Client: The target is an Hpt domain-containing protein from Succinimonas, possibly just one domain of it: MIIDMSILRAMVRDVGIEMFPGIRDVYVQEATETIERIQKALSSGDYQTLARDIHTQKSVLGTYGAAAALEQALSLDRKCKAGVAIGEMEAEIRQFIGTLLETRDAVSGLTAEDLKEF

The starting nanobody, numbered sequentially along its chain, is: QVQLVESGGGLVQAGGSLRLSCAASGRTSSISGMGWFRQAQGKEREFVATIFWANGNTYYTNSVKGRFTISRDDATNTVYLQMNSLKPEDTAIYYCAAFPLRYDDEYYQLTARFYWGQGTQVTVSS

Modelled complex:
């Protein structure tokens, strides 16, 4: 499940449906910047920044209902806290990056009409 | 960590204009945008207008489009709401809000994560 639509519909109910395009567009831009930052940190070996970015993504992904990406962020964050070296998790981090890209594209395609519910 | 100070409210006749301002201070690098909500007596707080830093785009609730304009002064971290052609239905307490760049967990409602000003009263008489 890339996006849990029930979470997004609750957000829209909270802030008002007319605010959703603004929130969507901010998420898309911030996700793009975060993905770029994670990619750069991975390629340059900046594992402290990488671990910090993975940890902070849990809250963002939970807020937007990004269930698949959230599950991966939780797994990676738990391994970092258990002392697994980030260099040993490169394949899993690359999979996480792919899921973040899919999530961003899915959110980018949503309209306020998609979030109306009965 | 972010403080918001509103000003510019008051009493005005229908058809008139007011300009609200909201100055943000503190850890302003942690916010992604600012906006205005309003609450009329006996009603739930509702979205009015927002401007986001990332794209500079503005968004409005339908009842104020064409009458209200939100703008930003980047140098002073201040947003303005120019309210023209005011109607008695615009009477409310207007709250400035700042939206965090990152949503740290534990809130189920997005608006619980916003920074809020104290509110400024706008009263539009017929």
């Amino acid at each position: 499940m890339i996006i849990d639509m029930s979470i997004l519909r609750a957000m829209v109910r909270d802030v008002g449906i007319e605010m959703f395009p603004g929130i969507r567009d901010v998420y898309v831009q911030e996700a793009t910047e975060t993905i770029e930052r994670i990619q750069k940190a991975l390629s340059s070996g900046d594992y402290q920044t990488l671990a910090r970015d993975i940890h902070t993504q849990k809250s963002v992904l939970g807020t937007y209902g990004a269930a698949a990406a959230l599950e991966q962020a939780l797994s990676l964050d738990r391994k970092c806290k258990a002392g697994v070296a980030i260099g040993e998790m490169e394949a899993e981090i690359r999979q996480f990056i792919g899921t973040l890209l899919e999530t961003r594209d899915a959110v980018s395609g949503l309209t306020a009409e998609d979030l109306k519910e009965f | 960590q972010v403080q918001l100070v509103e000003s510019g409210g008051g009493l005005v006749q229908a058809g008139g204009s007011l300009r609200l301002s909201c100055a943000a201070s503190g850890r302003t690098s942690s916010i992604s945008g600012m906006g205005w909500f309003r609450q009329a007596q006996g009603k739930e707080r509702e979205f009015v207008a927002t401007i986001f830093w990332a794209n500079g785009n503005t968004y409005y609730t339908n009842s104020v489009k064409g009458r209200f304009t939100i703008s930003r002064d980047d140098a002073t971290n201040t947003v303005y709401l120019q309210m023209n052609s005011l109607k008695p239905e615009d009477t409310a307490i207007y709250y400035c809000a700042a939206f965090p760049l990152r949503y740290d967990d534990e809130y189920y409602q997005l608006t619980a994560r916003f920074y809020w000003g104290q509110g400024t009263q706008v009263t539009v008489s017929s």

Consultant: All structures and outcomes here are computed rather than measured, with each replacement judged by how a model rates the predicted interface.

Client: What does R113Y, in the binder's CDR3, do in the first round?

Consultant: It scores below the starting sequence. Arg113 has no consistent contact with the target, yet with tyrosine the model cannot place the binder reliably. The contacts don't explain why.

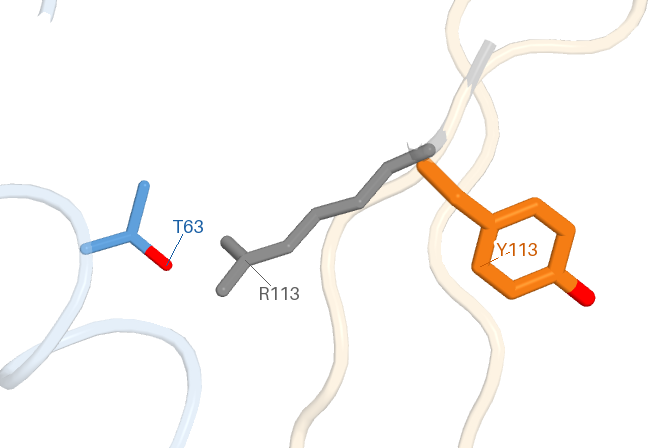
R113Y is overlaid on the parent's pose near target Thr63, with the old side chain gray, the new one orange and the target's residues blue. Each close-up shows one of several predicted models, with close polar atoms joined by dashes; a bond that most other predictions lack is treated as absent in the text.

Client: What about F52T with N57L, both in CDR2?

Consultant: Predicted binding is reduced, and the docking becomes uncertain. Phe52 rests against the target's Gly22 and Val26, while Asn57 only grazes its Asp25. Threonine probably covers less of that surface than a ring does, though either replacement could be responsible.

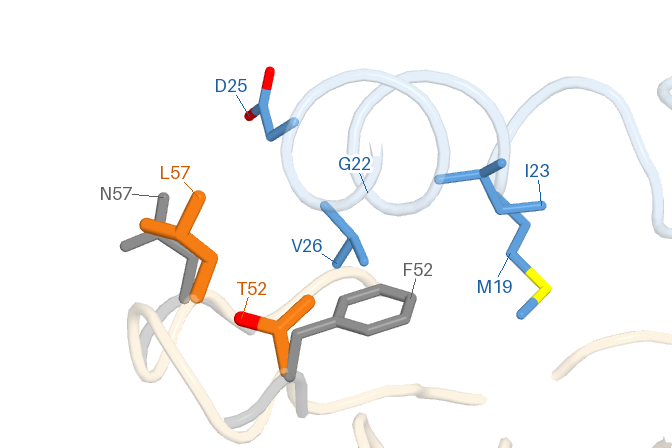
F52T and N57L are overlaid on the parent's pose beside target Met19, Gly22, Ile23, Asp25 and Val26.

Client: And Y59D, also in CDR2?

Consultant: By the model it is far less likely to bind, with no dependable binding mode. Tyr59 lies over the target's Pro21 and Gly22 and hydrogen-bonds to its Asp25. Aspartate gives up the ring and probably brings a negative charge too near that acidic residue.

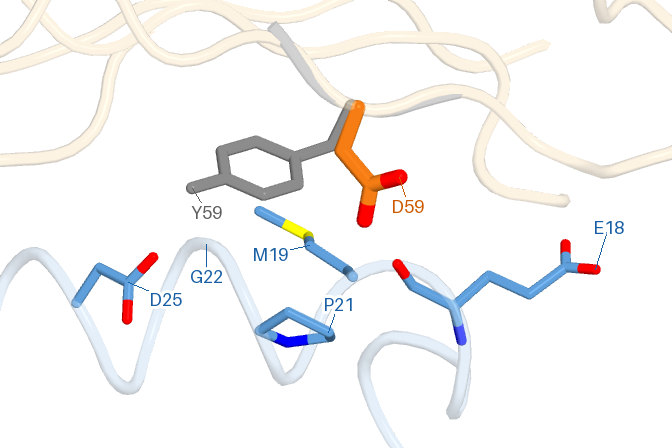
Y59D is overlaid on the parent's pose among target Glu18, Met19, Pro21, Gly22 and Asp25.

Client: How does its CDR2 neighbor fare with T58A?

Consultant: It scores far above the starting sequence and becomes the parent sequence. Neither threonine nor alanine here touches the target consistently, although binder Arg102 gains a contact with target Thr56. The benefit may be indirect, perhaps through how the loop sits.

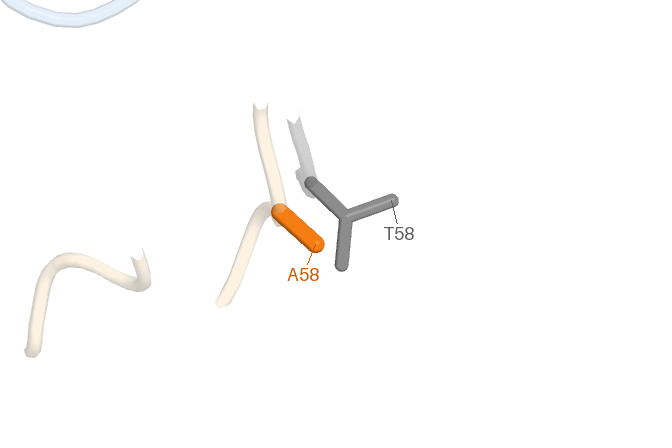
T58A is shown with no target residue close enough to draw.

Client: Next is L101I, in CDR3.

Consultant: Predicted binding is reduced. Neither side chain engages the target steadily, but binder Arg102 loses target Thr56, and the backbone hydrogen bonds from binder Tyr103 and Leu110 to target Ser59 and Asp14 disappear. Isoleucine branches closer to the backbone, which may reshape the loop.

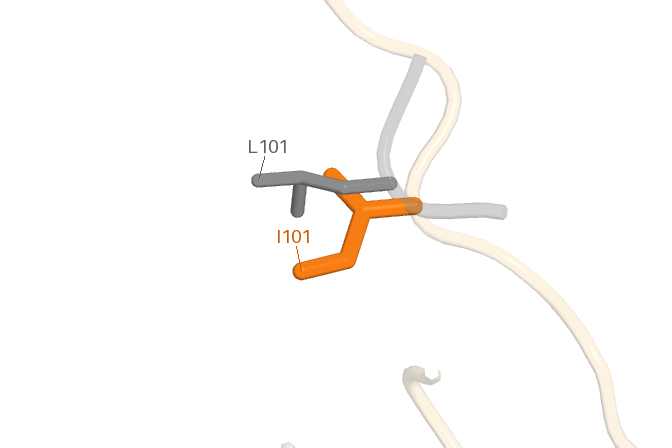
L101I appears without any target residue in drawing range.

Client: What happens with A112L, further along CDR3?

Consultant: This one scores below the parent sequence. Leucine reaches the target's Met11 and Val15, where alanine had no regular contact, and binder Leu101 meets target Ile23. However, the binder moves, and its framework Asn62 loses both hydrogen bonding and packing with target Glu18, which may outweigh the gains.

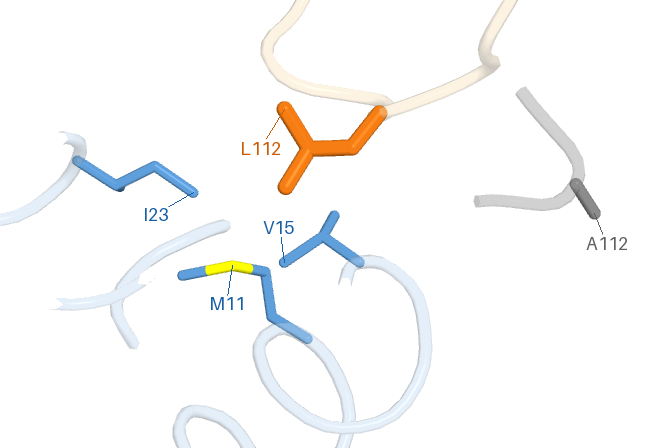
A112L is shown by target Met11, Val15 and Ile23, with the old binder overlaid on the new pose.

Client: Suppose Y59W in CDR2 is combined with L110D in CDR3?

Consultant: Predicted binding is greatly reduced, and no clear docking emerges. Tryptophan lacks the hydroxyl that Tyr59 can offer target Asp25. Aspartate puts a charge where Leu110 nestles against the target's nonpolar Met11 and Val15. Both are plausible costs, and this round cannot separate them.

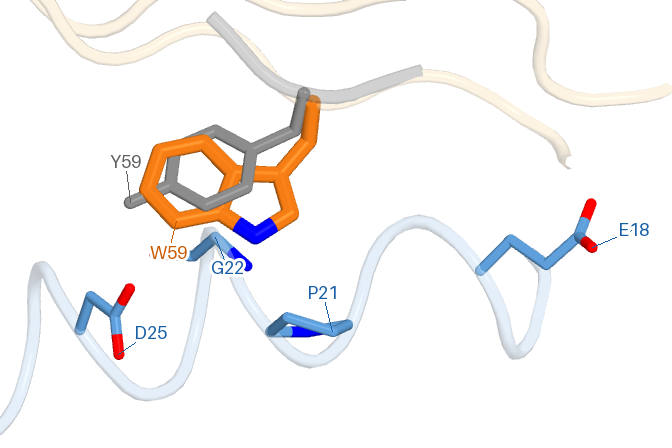
Y59W is overlaid on the parent's pose near target Glu18, Pro21, Gly22 and Asp25.

Client: And L101I together with Y107S, both in CDR3?

Consultant: The pair scores far below the parent sequence, leaving the binder's placement unresolved. Neither original residue has a lasting target contact, so direct interactions offer no explanation. L101I already scores lower alone, and serine may unsettle the loop further.

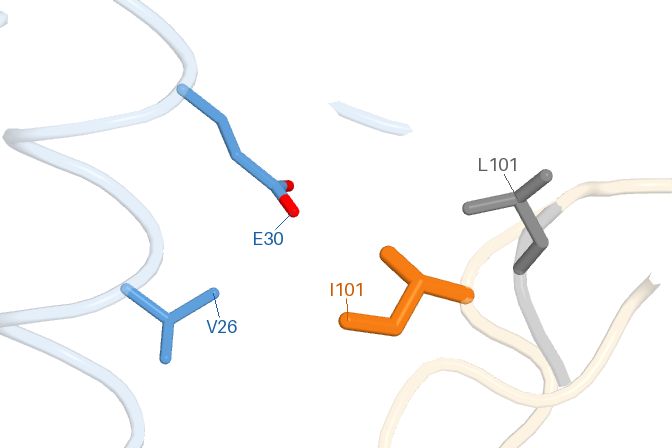
L101I is overlaid on the parent's pose near target Val26 and Glu30.

Client: What comes of N55D in CDR2 plus Y103S in CDR3?

Consultant: The model finds it much less likely to bind and settles on no reliable arrangement. Asn55 brushes the target's Asp25, Val26 and Gln29, so an added acid could be repelled. Tyr103 has a backbone hydrogen bond to target Ser59, which might depend on its ring positioning the loop. Either could matter.

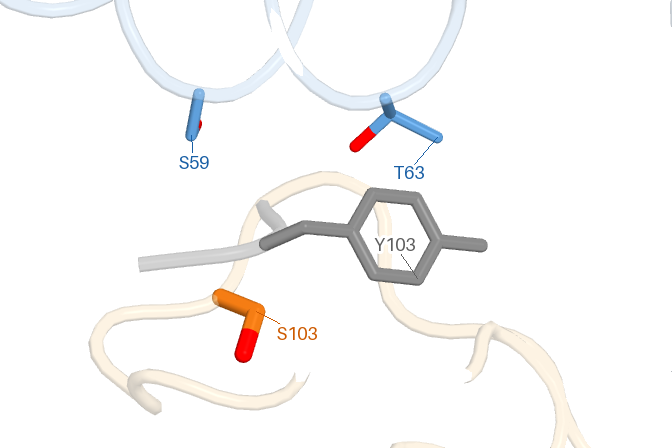
Y103S is overlaid on the parent's pose beside target Ser59 and Thr63.

Client: How about R113H in CDR3?

Consultant: Predicted binding falls sharply. Arg113 skims target Thr63 in this parent, whereas histidine has no stable contact. The binder repositions, and its Arg102 leaves target Thr56. Since tyrosine also scores lower, arginine's charge or flexibility may help indirectly.

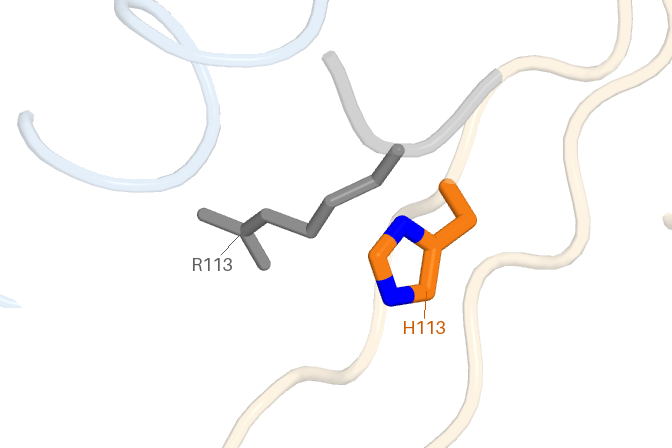
R113H is shown with the old binder overlaid on the new pose and no target residue near enough to draw.

Client: What do Q109R and F114Y do together in CDR3?

Consultant: Predicted binding is improved, making this the new parent sequence. Gln109 only grazed target Asp14, while Arg109 forms a backbone hydrogen bond with target Thr63. Phe114 lightly touched the target's Val15 and Met19, while tyrosine leans on Met19 and hydrogen-bonds to the Val15 backbone, plausibly through its added hydroxyl.

The binder also reorients. Its Leu101 gains target Ile23, and its Tyr103 gains target Ser59 and Val60. Binder Ala54 leaves target Glu30, and binder Thr61 and Asn62 each lose a hydrogen bond to target Glu18. The credit belongs to the pair.

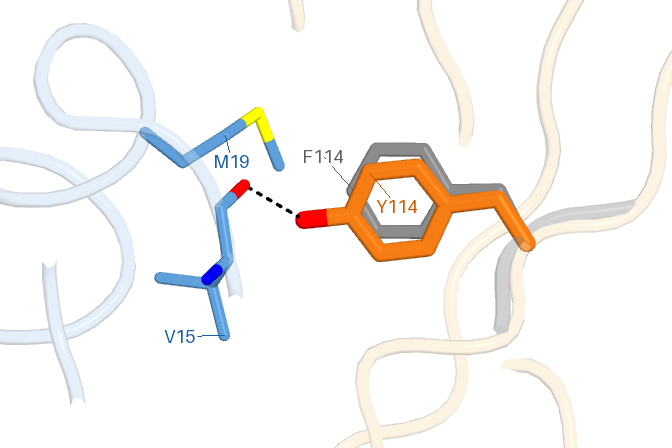
F114Y is shown beside target Val15 and Met19, with the old binder overlaid on the new pose.

Client: What does A112L do on this parent?

Consultant: It scores above the parent sequence and is carried forward. Ala112 now lies against the target's Asp14 and Val15, and leucine covers Val15 and Met19, a good nonpolar match. Binder Thr61 regains its hydrogen bond to target Glu18, and binder Arg109 forms a salt bridge with target Asp14, although binder Tyr114 loses its hydrogen bond. The reorientation probably lets leucine fit in a way it could not earlier.

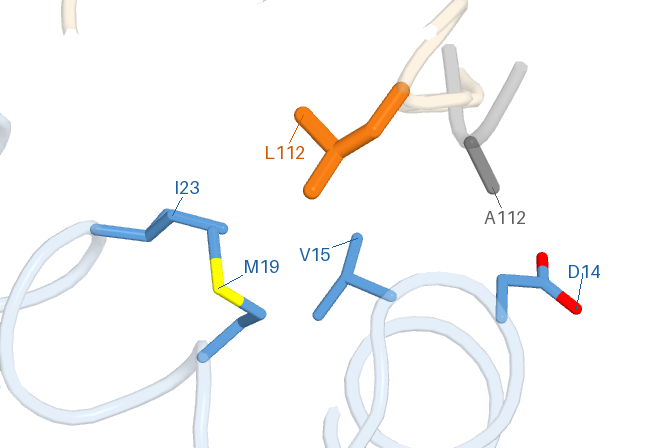
A112L is shown among target Asp14, Val15, Met19 and Ile23.

Client: And F99Y, near the start of CDR3?

Consultant: It is far less likely to bind, by the model. Both rings contact target Met19, but binder Leu101 loses target Val26. The hydroxyl may be unwelcome in these greasy surroundings, though the contacts hardly account for so large a drop.

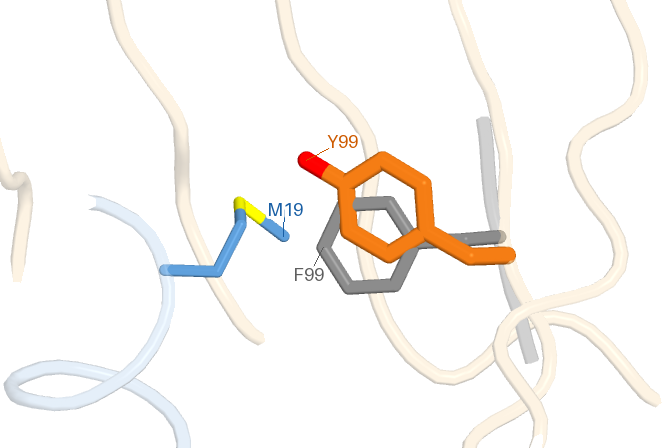
F99Y is shown next to target Met19.

Client: What about F52Q in CDR2 with F99V in CDR3?

Consultant: That scores far below the parent sequence, without a trustworthy docked structure. Phe52 covers the target's Gly22, Ile23 and Val26, and Phe99 its Met19. Polar glutamine and short valine probably leave that patch poorly covered, but their shares of the loss are unknown.

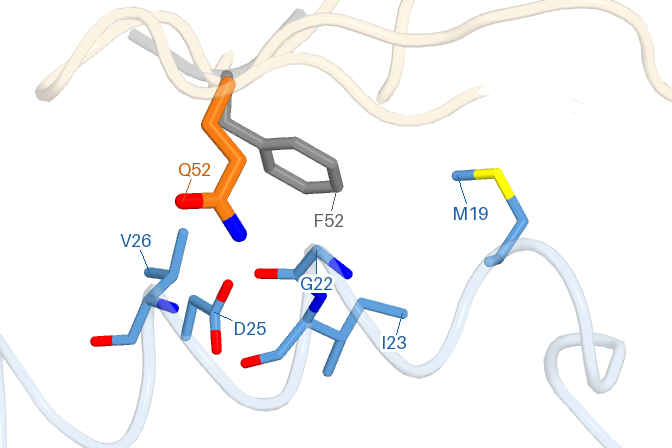
F52Q is overlaid on the parent's pose by target Met19, Gly22, Ile23, Asp25 and Val26.

Client: How does L110F fare in CDR3?

Consultant: Predicted binding is much reduced. Phenylalanine keeps leucine's contacts with the target's Met11, Val15 and Ile23 and adds Thr63. Yet binder Tyr103 loses its hydrogen bond to target Tyr64, and binder Leu112 leaves target Met19. The larger ring may wedge its neighbors away.

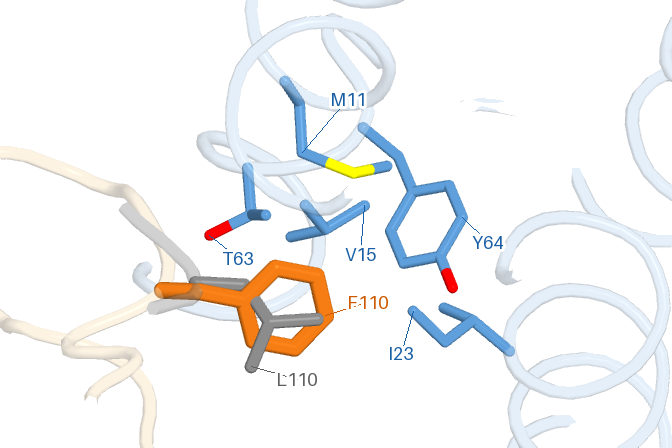
L110F is shown among target Met11, Val15, Ile23, Thr63 and Tyr64.

Client: And F52S in CDR2, by itself?

Consultant: The model rates it far less likely to bind and cannot dock it with confidence. Serine is probably too small and polar to replace the ring over the target's Gly22, Ile23 and Val26. This isolates the importance of Phe52 and fits the rounds involving threonine and glutamine.

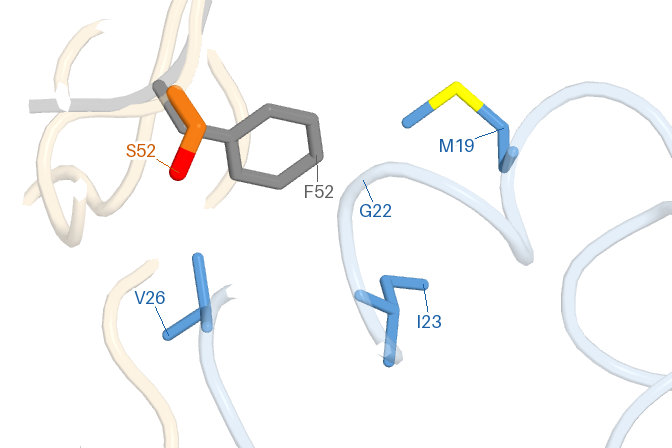
F52S is overlaid on the parent's pose near target Met19, Gly22, Ile23 and Val26.

Client: Which design is best overall?

Consultant: The one carrying T58A, Q109R, A112L and F114Y, which scores far above the start and has a confidently predicted interface: QVQLVESGGGLVQAGGSLRLSCAASGRTSSISGMGWFRQAQGKEREFVATIFWANGNAYYTNSVKGRFTISRDDATNTVYLQMNSLKPEDTAIYYCAAFPLRYDDEYYRLTLRYYWGQGTQVTVSS

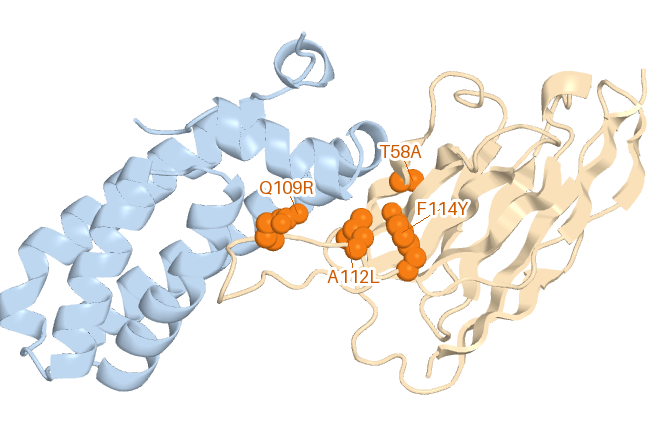
The final complex shows the target in pale blue, the binder in pale orange and side chains that differ from the start as orange spheres.

Client: What does this target want from a binder?

Consultant: The predictions favor close nonpolar coverage of its helical face at Met11, Val15, Met19, Gly22, Ile23 and Val26. The binder supplies this with phenylalanines at 47, 52 and 99 and leucines at 101, 110 and, in the later orientation, 112.

Polar partners surround that patch. Binder Tyr59 pairs with target Asp25, binder Thr61 with target Glu18, and binder Arg109 with target Asp14. The binder's Tyr103, Asp105 and Tyr108 engage the target's stretch from Lys58 to Tyr64. Away from the main contacts, the model prefers Ala58 and Arg113 in the binder.

The predictions disfavor small or polar residues at binder position 52, aspartate at 59, tyrosine at 99, isoleucine at 101 and phenylalanine at 110. An extra contact appears to help only when the surrounding interface can accommodate it.